# Designing a minibinder against the ribosomal silencing factor RsfS

The target was RsfS from Acidobacteriota: MENVDLFVNTVINAAEDKKAENIEVLKVSDLTTIADFFVIMTGNSKVQNQAIADAIVEKAGKKGLFSVEGYDLAEWILLDYGSVIVHIFTPEKREFYDLESLWADAEKILKRDEN

The starting binder was: MEELRRKAEEIVRRLAEEFRRRVEEVEDMEEINSETIAEYLDRFMEEVDELLKDEDPEAAERIERRYMKKLLTALIKIRREGKRRQRAEEAARQ

Predicted starting complex, target first:
């Protein structure tokens, strides 16, 4: 059993509202010092990735948002919330960098209705 | 295999050090972003692919993934330190 951060759930819900695909949450806190969670997802175009990022920032807020990176090209948008880093990829870039395999030992946390 | 791991680690150190200098030299940290990180990951992959081209594919892939993770971790940390420094300077002026 694992606790899903309410913040992470907000990110996931906002991303799903913009039809982000293949959302994975990796618990990396035991594997690296850069974050506790990676939230990795896919949009199928620059415009969709920008819309996903916008929705996340709108719903999860700017409080704690350290930076937004790669927004203009939108092949890889990184939302750095400190303990949570959100990665929004096009399909080709997600497969190419394959961050999931870099942290293959991470516990994968799937979004569920836990309540 | 230990020599190849040492050479891969040297590539990581050199690229991370170059990235750090770039972070220290830019006027605006907005110019250092995930696209910049991607450039360094691409360079890493090109160099390591050449380094490991004659090796067993499974061993080569394991080395590449291990050191790519180290590089990405370093790049994110370095970028955060640059952003923190810039933000602290702006806050101190207000």
């Amino acid at each position: 059993m694992e606790n899903v951060d309410l913040f992470v759930n907000t990110v996931i819900n906002a991303a799903e509202d913009k039809k982000a695909e293949n959302i994975e949450v990796l618990k990396v806190s035991d594997l690296t010092t850069i974050a506790d969670f990676f939230v990795i997802m896919t949009g199928n175009s620059k415009v969709q990735n920008q819309a996903i990022a916008d929705a996340i920032v709108e719903k999860a807020g700017k409080k704690g948002l350290f930076s937004v990176e790669g927004y203009d090209l939108a092949e890889w948008i990184l939302l750095d919330y400190g303990s949570v880093i959100v990665h929004i990829f096009t399909p080709e870039k997600r497969e190419f960098y394959d961050l999931e395999s870099l942290w293959a030992d991470a516990e994968k946390i799937l979004k569920r209705d836990e309540n | 295999m230990e020599e190849l791991r040492r050479k891969a680690e040297e590539i990581v150190r050199r690229l991370a050090e170059e990235f750090r200098r770039r972070v220290e030299e830019v006027e605006d940290m907005e110019e250092i972003n995930s696209e910049t990180i991607a450039e360094y990951l691409d360079r890493f992959m090109e160099e390591v692919d050449e380094l490991l081209k004659d090796e067993d594919p499974e061993a080569a892939e394991r080395i590449e993934r291990r050191y790519m993770k180290k590089l990405l971790t370093a790049l994110i940390k370095i970028r955060r330190e640059g952003k923190r420094r810039q933000r602290a300077e702006e806050a101190a002026r207000q």

All structures and binding effects here were computed, not measured.

## The aromatic patch and its rim

The binder's Lys69 lay against target Leu102 and Trp103 and hydrogen-bonded to the Leu102 backbone. Under K69L, predicted affinity moved downward, so the starting design remained the template. The variant could not be placed reliably, perhaps because leucine keeps lysine's greasy character but cannot donate that bond.

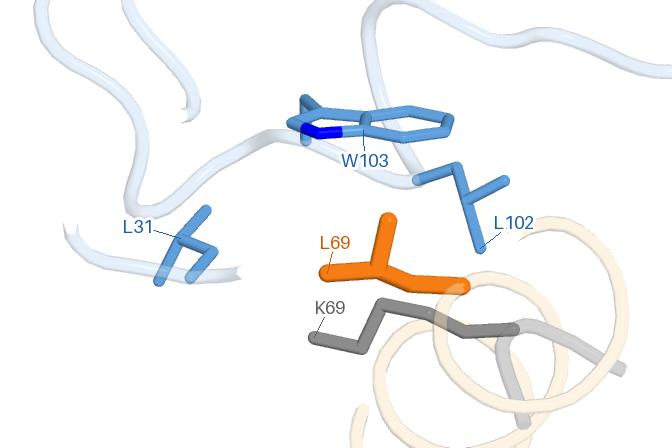
K69L near target Leu102 and Trp103, with the old side chain gray, the new one orange and target residues blue. Dashes in these pictures mark polar contacts in a single prediction; some don't hold up in repeat predictions, and the text doesn't count them.

E35D, L41K and I76Y together changed binder residues that touched, respectively, target Leu73, the Trp76 and Tyr97 pair, and Ile34. The prediction flagged a large affinity loss. No dependable complex emerged; a charge among aromatic rings or added bulk at position 76 could each have contributed.

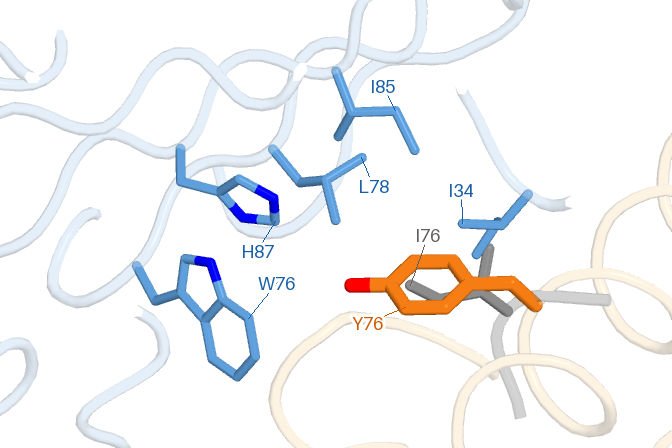
I76Y with target Ile34, Leu78 and Ile85.

L41R changed only the binder leucine resting on target Trp76 and Tyr97. This variant was flagged as probably far looser than the template. Its binding geometry was uncertain, but the result suggested that these rings prefer a compact hydrophobic partner to a long, charged one.

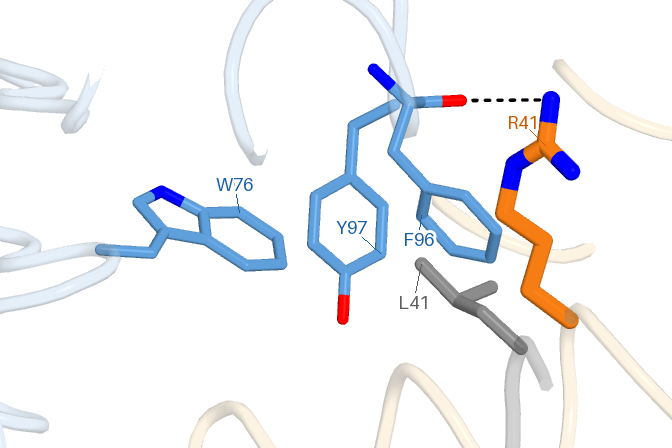
L41R with target Trp76, Phe96 and Tyr97.

A38K, L72M and R87Q replaced binder contacts with target Trp76 and Tyr97, with Trp103, and with Phe66, respectively. Relative to the template, they made the modelled interaction weaker. The arrangement was unresolved, and crowding by lysine in alanine's small space was just one possible cause.

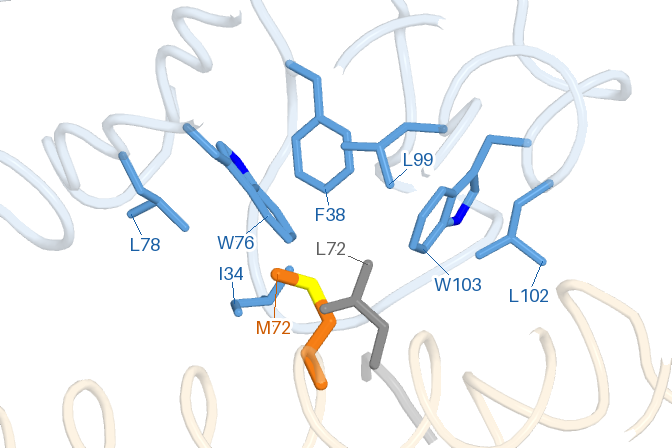
L72M with target Leu99, Leu102 and Trp103.

## Exposed backbone near the target's Gly70 and Gly82

The binder's Ser34 nestled against target Glu69 and Trp76, hydrogen-bonding to the backbone of Gly70 and Trp76. With S34R, the binder was predicted to rank far below the template. No trustworthy placement was found. Arginine was probably too large for a position so close to the target's main chain.

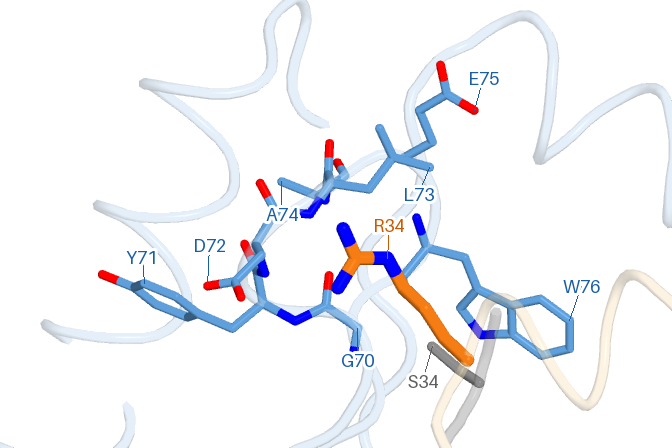
S34R, laid onto the earlier design's pose, with target Gly70, Leu73 and Trp76.

The binder's Arg80 formed a salt bridge with target Asp80, leaned on Phe66 and hydrogen-bonded to the backbone of Ile34 and Gly82. The R80K variant showed greatly reduced predicted binding and lacked a well-defined position on the target. Lysine preserved the charge, so what likely mattered was arginine's broad guanidinium group, which can donate hydrogen bonds in several directions.

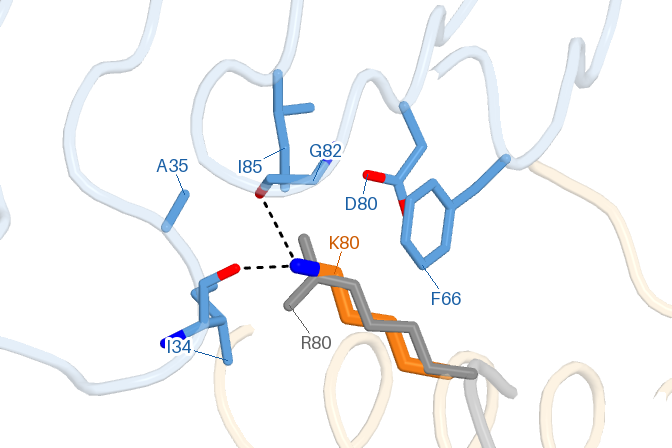
R80K with target Ile34, Phe66, Asp80 and Gly82.

E35Y, R65K and K77E altered the binder's edges, where Glu35 touched target Leu73, Arg65 touched Ser101 and Leu102, and Lys77 met Ile34 and hydrogen-bonded to Thr33. Under these replacements, computed affinity moved upward, and the variant became the template. Lys65 and Glu77 kept their predecessors' contacts, while Tyr35 lay against target Gly70 and Leu73 and bonded to the backbone of Gly70, Ala74 and Glu75. Tyrosine was a plausible contributor, but its effect was not isolated.

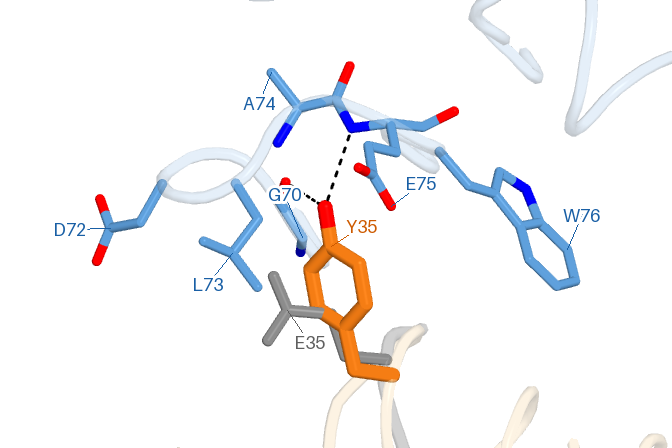
E35Y with target Gly70, Leu73, Ala74 and Glu75.

I32S, I76P and R80F changed a binder loop residue that grazed target Glu69, the isoleucine against target Ile34, and the arginine paired with Asp80. The prediction flagged a steep drop in affinity and gave no reliable complex. Proline tends to disrupt helices, and phenylalanine cannot make arginine's polar bonds; either might have sufficed.

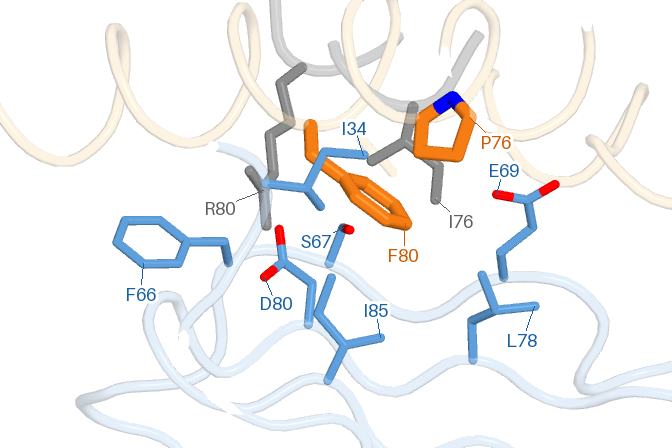
R80F and I76P with target Ile34, Phe66 and Asp80.

M68L, R80Y and R87N replaced the binder methionine on target Tyr97 and Leu102, along with two arginines touching Phe66 and bonding to the target backbone. The combination was flagged as probably much looser than the template. Its placement stayed uncertain. Losing Arg80 was a reasonable suspect, given R80K, though the other replacements could have added to the cost.

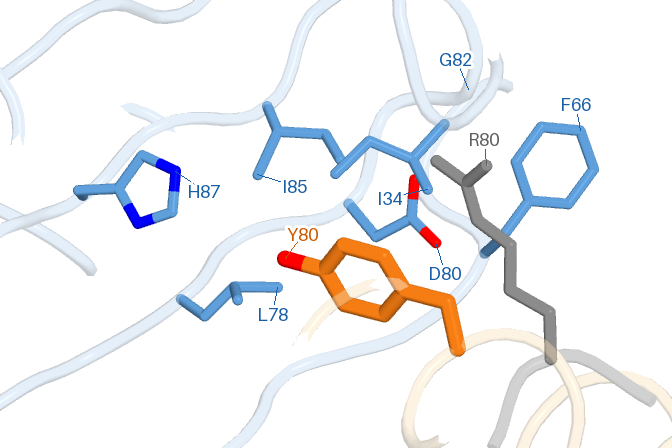
R80Y with target Phe66, Asp80 and Gly82.

S34T added a methyl group to the binder serine beside target Glu69, Gly70 and Trp76. Relative to the template, it made the predicted interaction much stronger, and it was carried forward. Thr34 kept the bond to the target's Trp76 backbone and newly reached Leu78, although its Gly70 bond and the backbone bonds of binder Tyr35 disappeared. Filling a small hydrophobic space while retaining a hydroxyl apparently outweighed those losses.

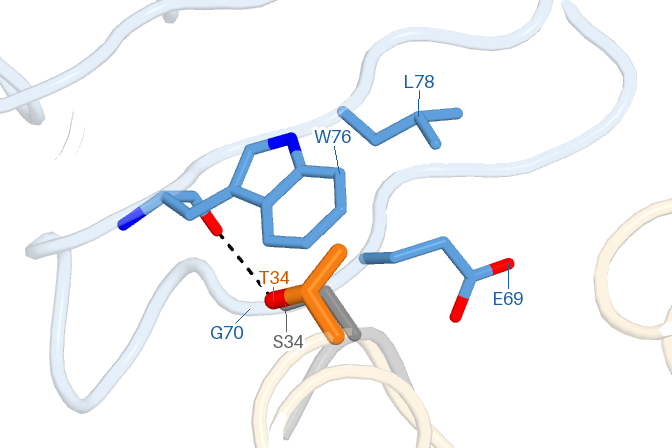
S34T with target Glu69, Gly70, Trp76 and Leu78.

## Contacts spanning the target's Phe66, Trp76 and Tyr97

M68Q, R80K and R84F changed the binder methionine against target Tyr97 and Leu102, the arginine bridging to Asp80, and another arginine on Phe66. With them, the binder was expected to rank far below the template. Phe84 still touched target Phe66, and Lys80 kept the salt bridge but lost the backbone bonds, supporting the idea that charge alone was insufficient. Binder residues 42, 45 and 68 also lost hold of target Tyr97, so the damage may have been shared.

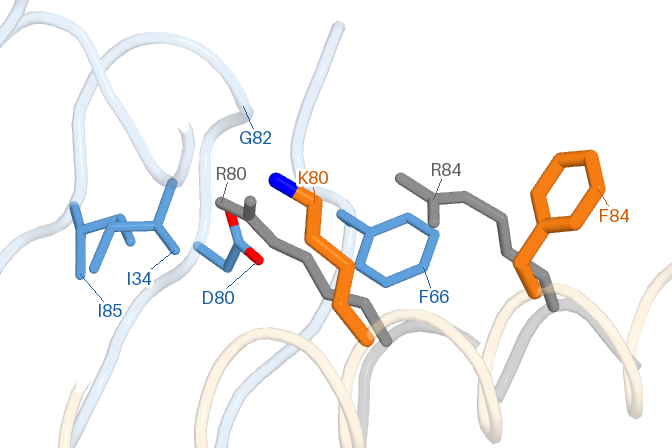
R80K and R84F with target Phe66, Asp80 and Gly82.

L41V, I76E and R79H affected binder contacts with target Trp76 and Tyr97, with Ile34, and with Glu69, respectively. The variant showed sharply reduced binding in the prediction. The shorter Val41 missed target Trp76, and Glu76 sat near target Asp80, probably repelling it. His79 made a hydrogen bond to target Glu69 in place of a salt bridge, a role that binder Lys83 took up. Binder Thr34 also lost Leu78, and Ala38 and Asp42 lost Tyr97.

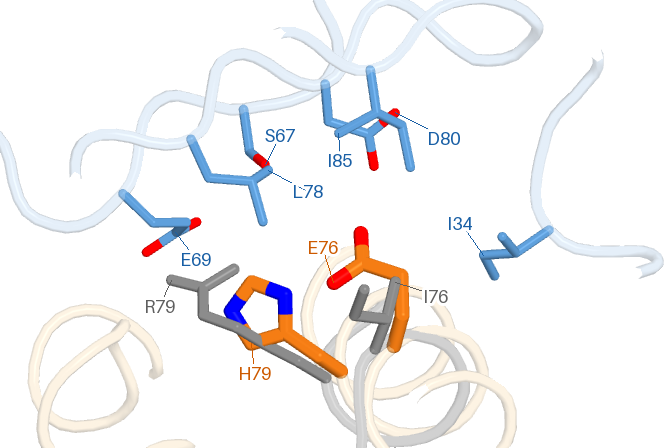
I76E and R79H with target Ile34, Glu69 and Asp80.

T34I, K65L and M68D replaced the binder threonine bonded to target Trp76 and two residues flanking target Leu102. Under this combination, modelled affinity fell a long way. The binder's Ile34, lacking a hydroxyl, lost the backbone bond and also missed Leu78; Leu65 lost target Ser101, and Asp68 lost Tyr97. Other contacts with the target's Trp76 and Tyr97 slipped too, and new bonds from binder Tyr35 and Lys69 apparently could not compensate.

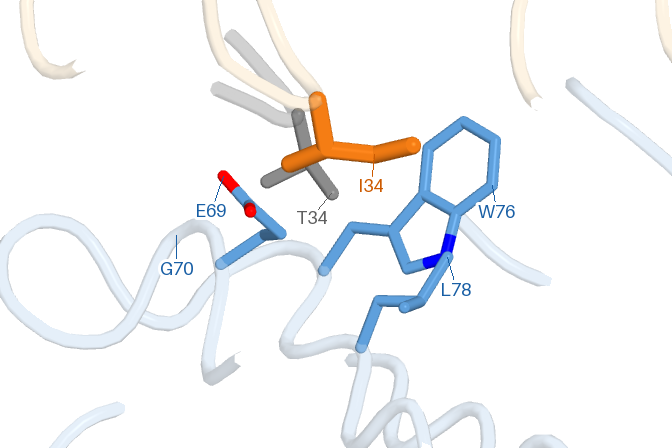
T34I with target Glu69, Trp76 and Leu78.

T34F, K69L and K83Y changed the binder residues bonded to the backbone of target Trp76 and Leu102, plus a lysine on Phe66. A large affinity loss was flagged in the prediction. Phe34 found no stable partner, Leu69 retained only target Trp103, and Tyr83 shifted to target Ser67. Neighboring contacts also rearranged, suggesting that a ring at position 34 could not fit the original seating.

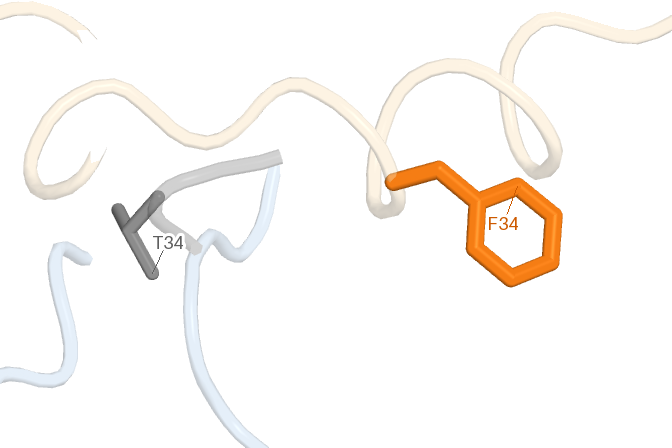
T34F, with the old binder laid onto the new pose and no target residue close enough to be drawn.

The binder's Arg84 rested on target Phe66 without making polar bonds to the target. R84L was flagged as probably indistinguishable from the template in affinity, and the template was kept. Leu84 preserved that contact, although binder Met68 lost target Tyr97. Position 84 seemed to supply mainly nonpolar surface, which either side chain could offer.

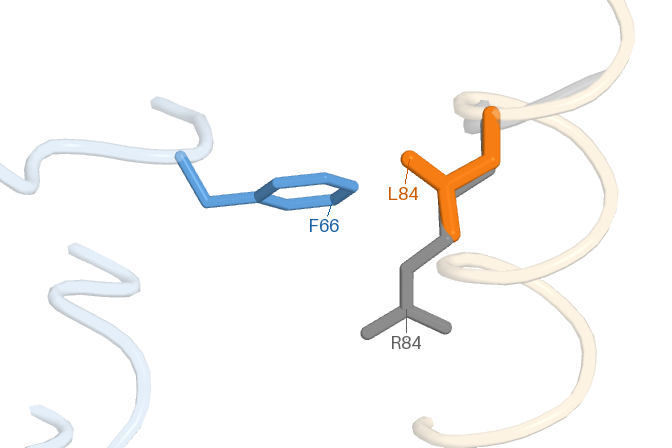
R84L with target Phe66.

T34F, L72V and R87K replaced the binder threonine by target Trp76 and Leu78, the leucine on Trp103, and the arginine bonded to the Phe66 backbone. Relative to the template, they made the computed interaction far weaker. No convincing complex formed. Bulk at position 34 was again a likely cause, leaving the individual effects of the other replacements unknown.

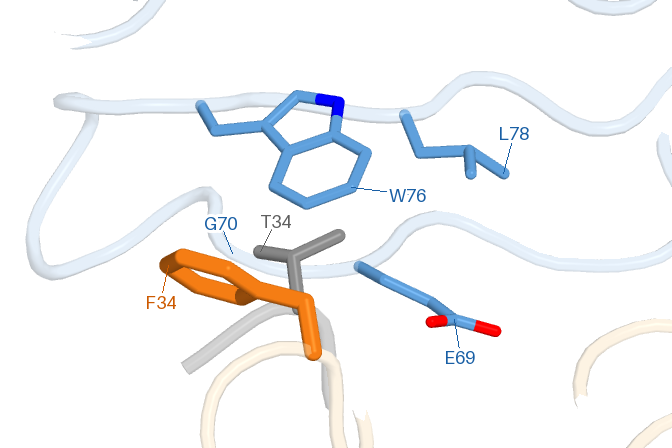
T34F with target Glu69, Trp76 and Leu78.

## What the target wants from a binder

The best design carried S34T, E35Y, R65K and K77E. It had a confidently modelled interface and was predicted to bind far better than the start.

Its sequence was: MEELRRKAEEIVRRLAEEFRRRVEEVEDMEEINTYTIAEYLDRFMEEVDELLKDEDPEAAERIEKRYMKKLLTALIEIRREGKRRQRAEEAARQ

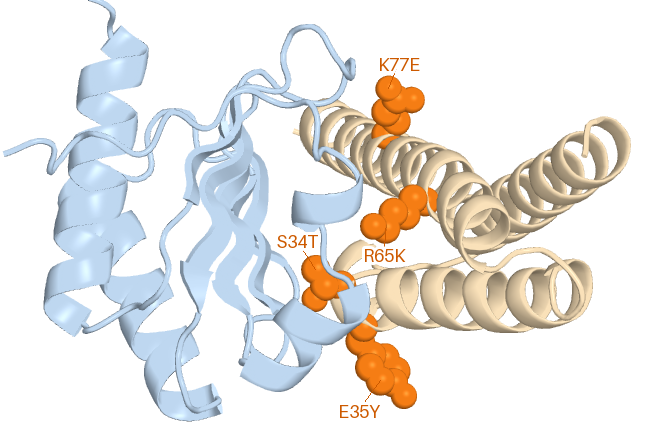
The final complex, with the target pale blue, the binder pale orange and side chains that differ from the start as orange spheres.

The predictions favored a small hydroxyl-bearing residue at binder position 34, especially threonine, which reached both the target's Trp76 backbone and Leu78. They favored arginine at 80 for target Asp80 and the nearby backbone, leucine at 41 against Trp76 and Tyr97, and lysine at 69 for the Leu102 backbone.

Binder Ala38, Met68, Leu72 and Ile76 supplied hydrophobic packing, while Arg79 and Arg87 bonded to target Glu69 and the Phe66 backbone. These were changed only in combinations, so their individual importance remained uncertain. Position 84 tolerated leucine, and Tyr35, Lys65 and Glu77 were supported only as a group.

The predictions argued against bulk at binder position 34, positive charge at 41, leucine at 69 and even a conservative replacement of Arg80. More tentatively, they disfavored an acidic residue at 76, close to the target's Asp80.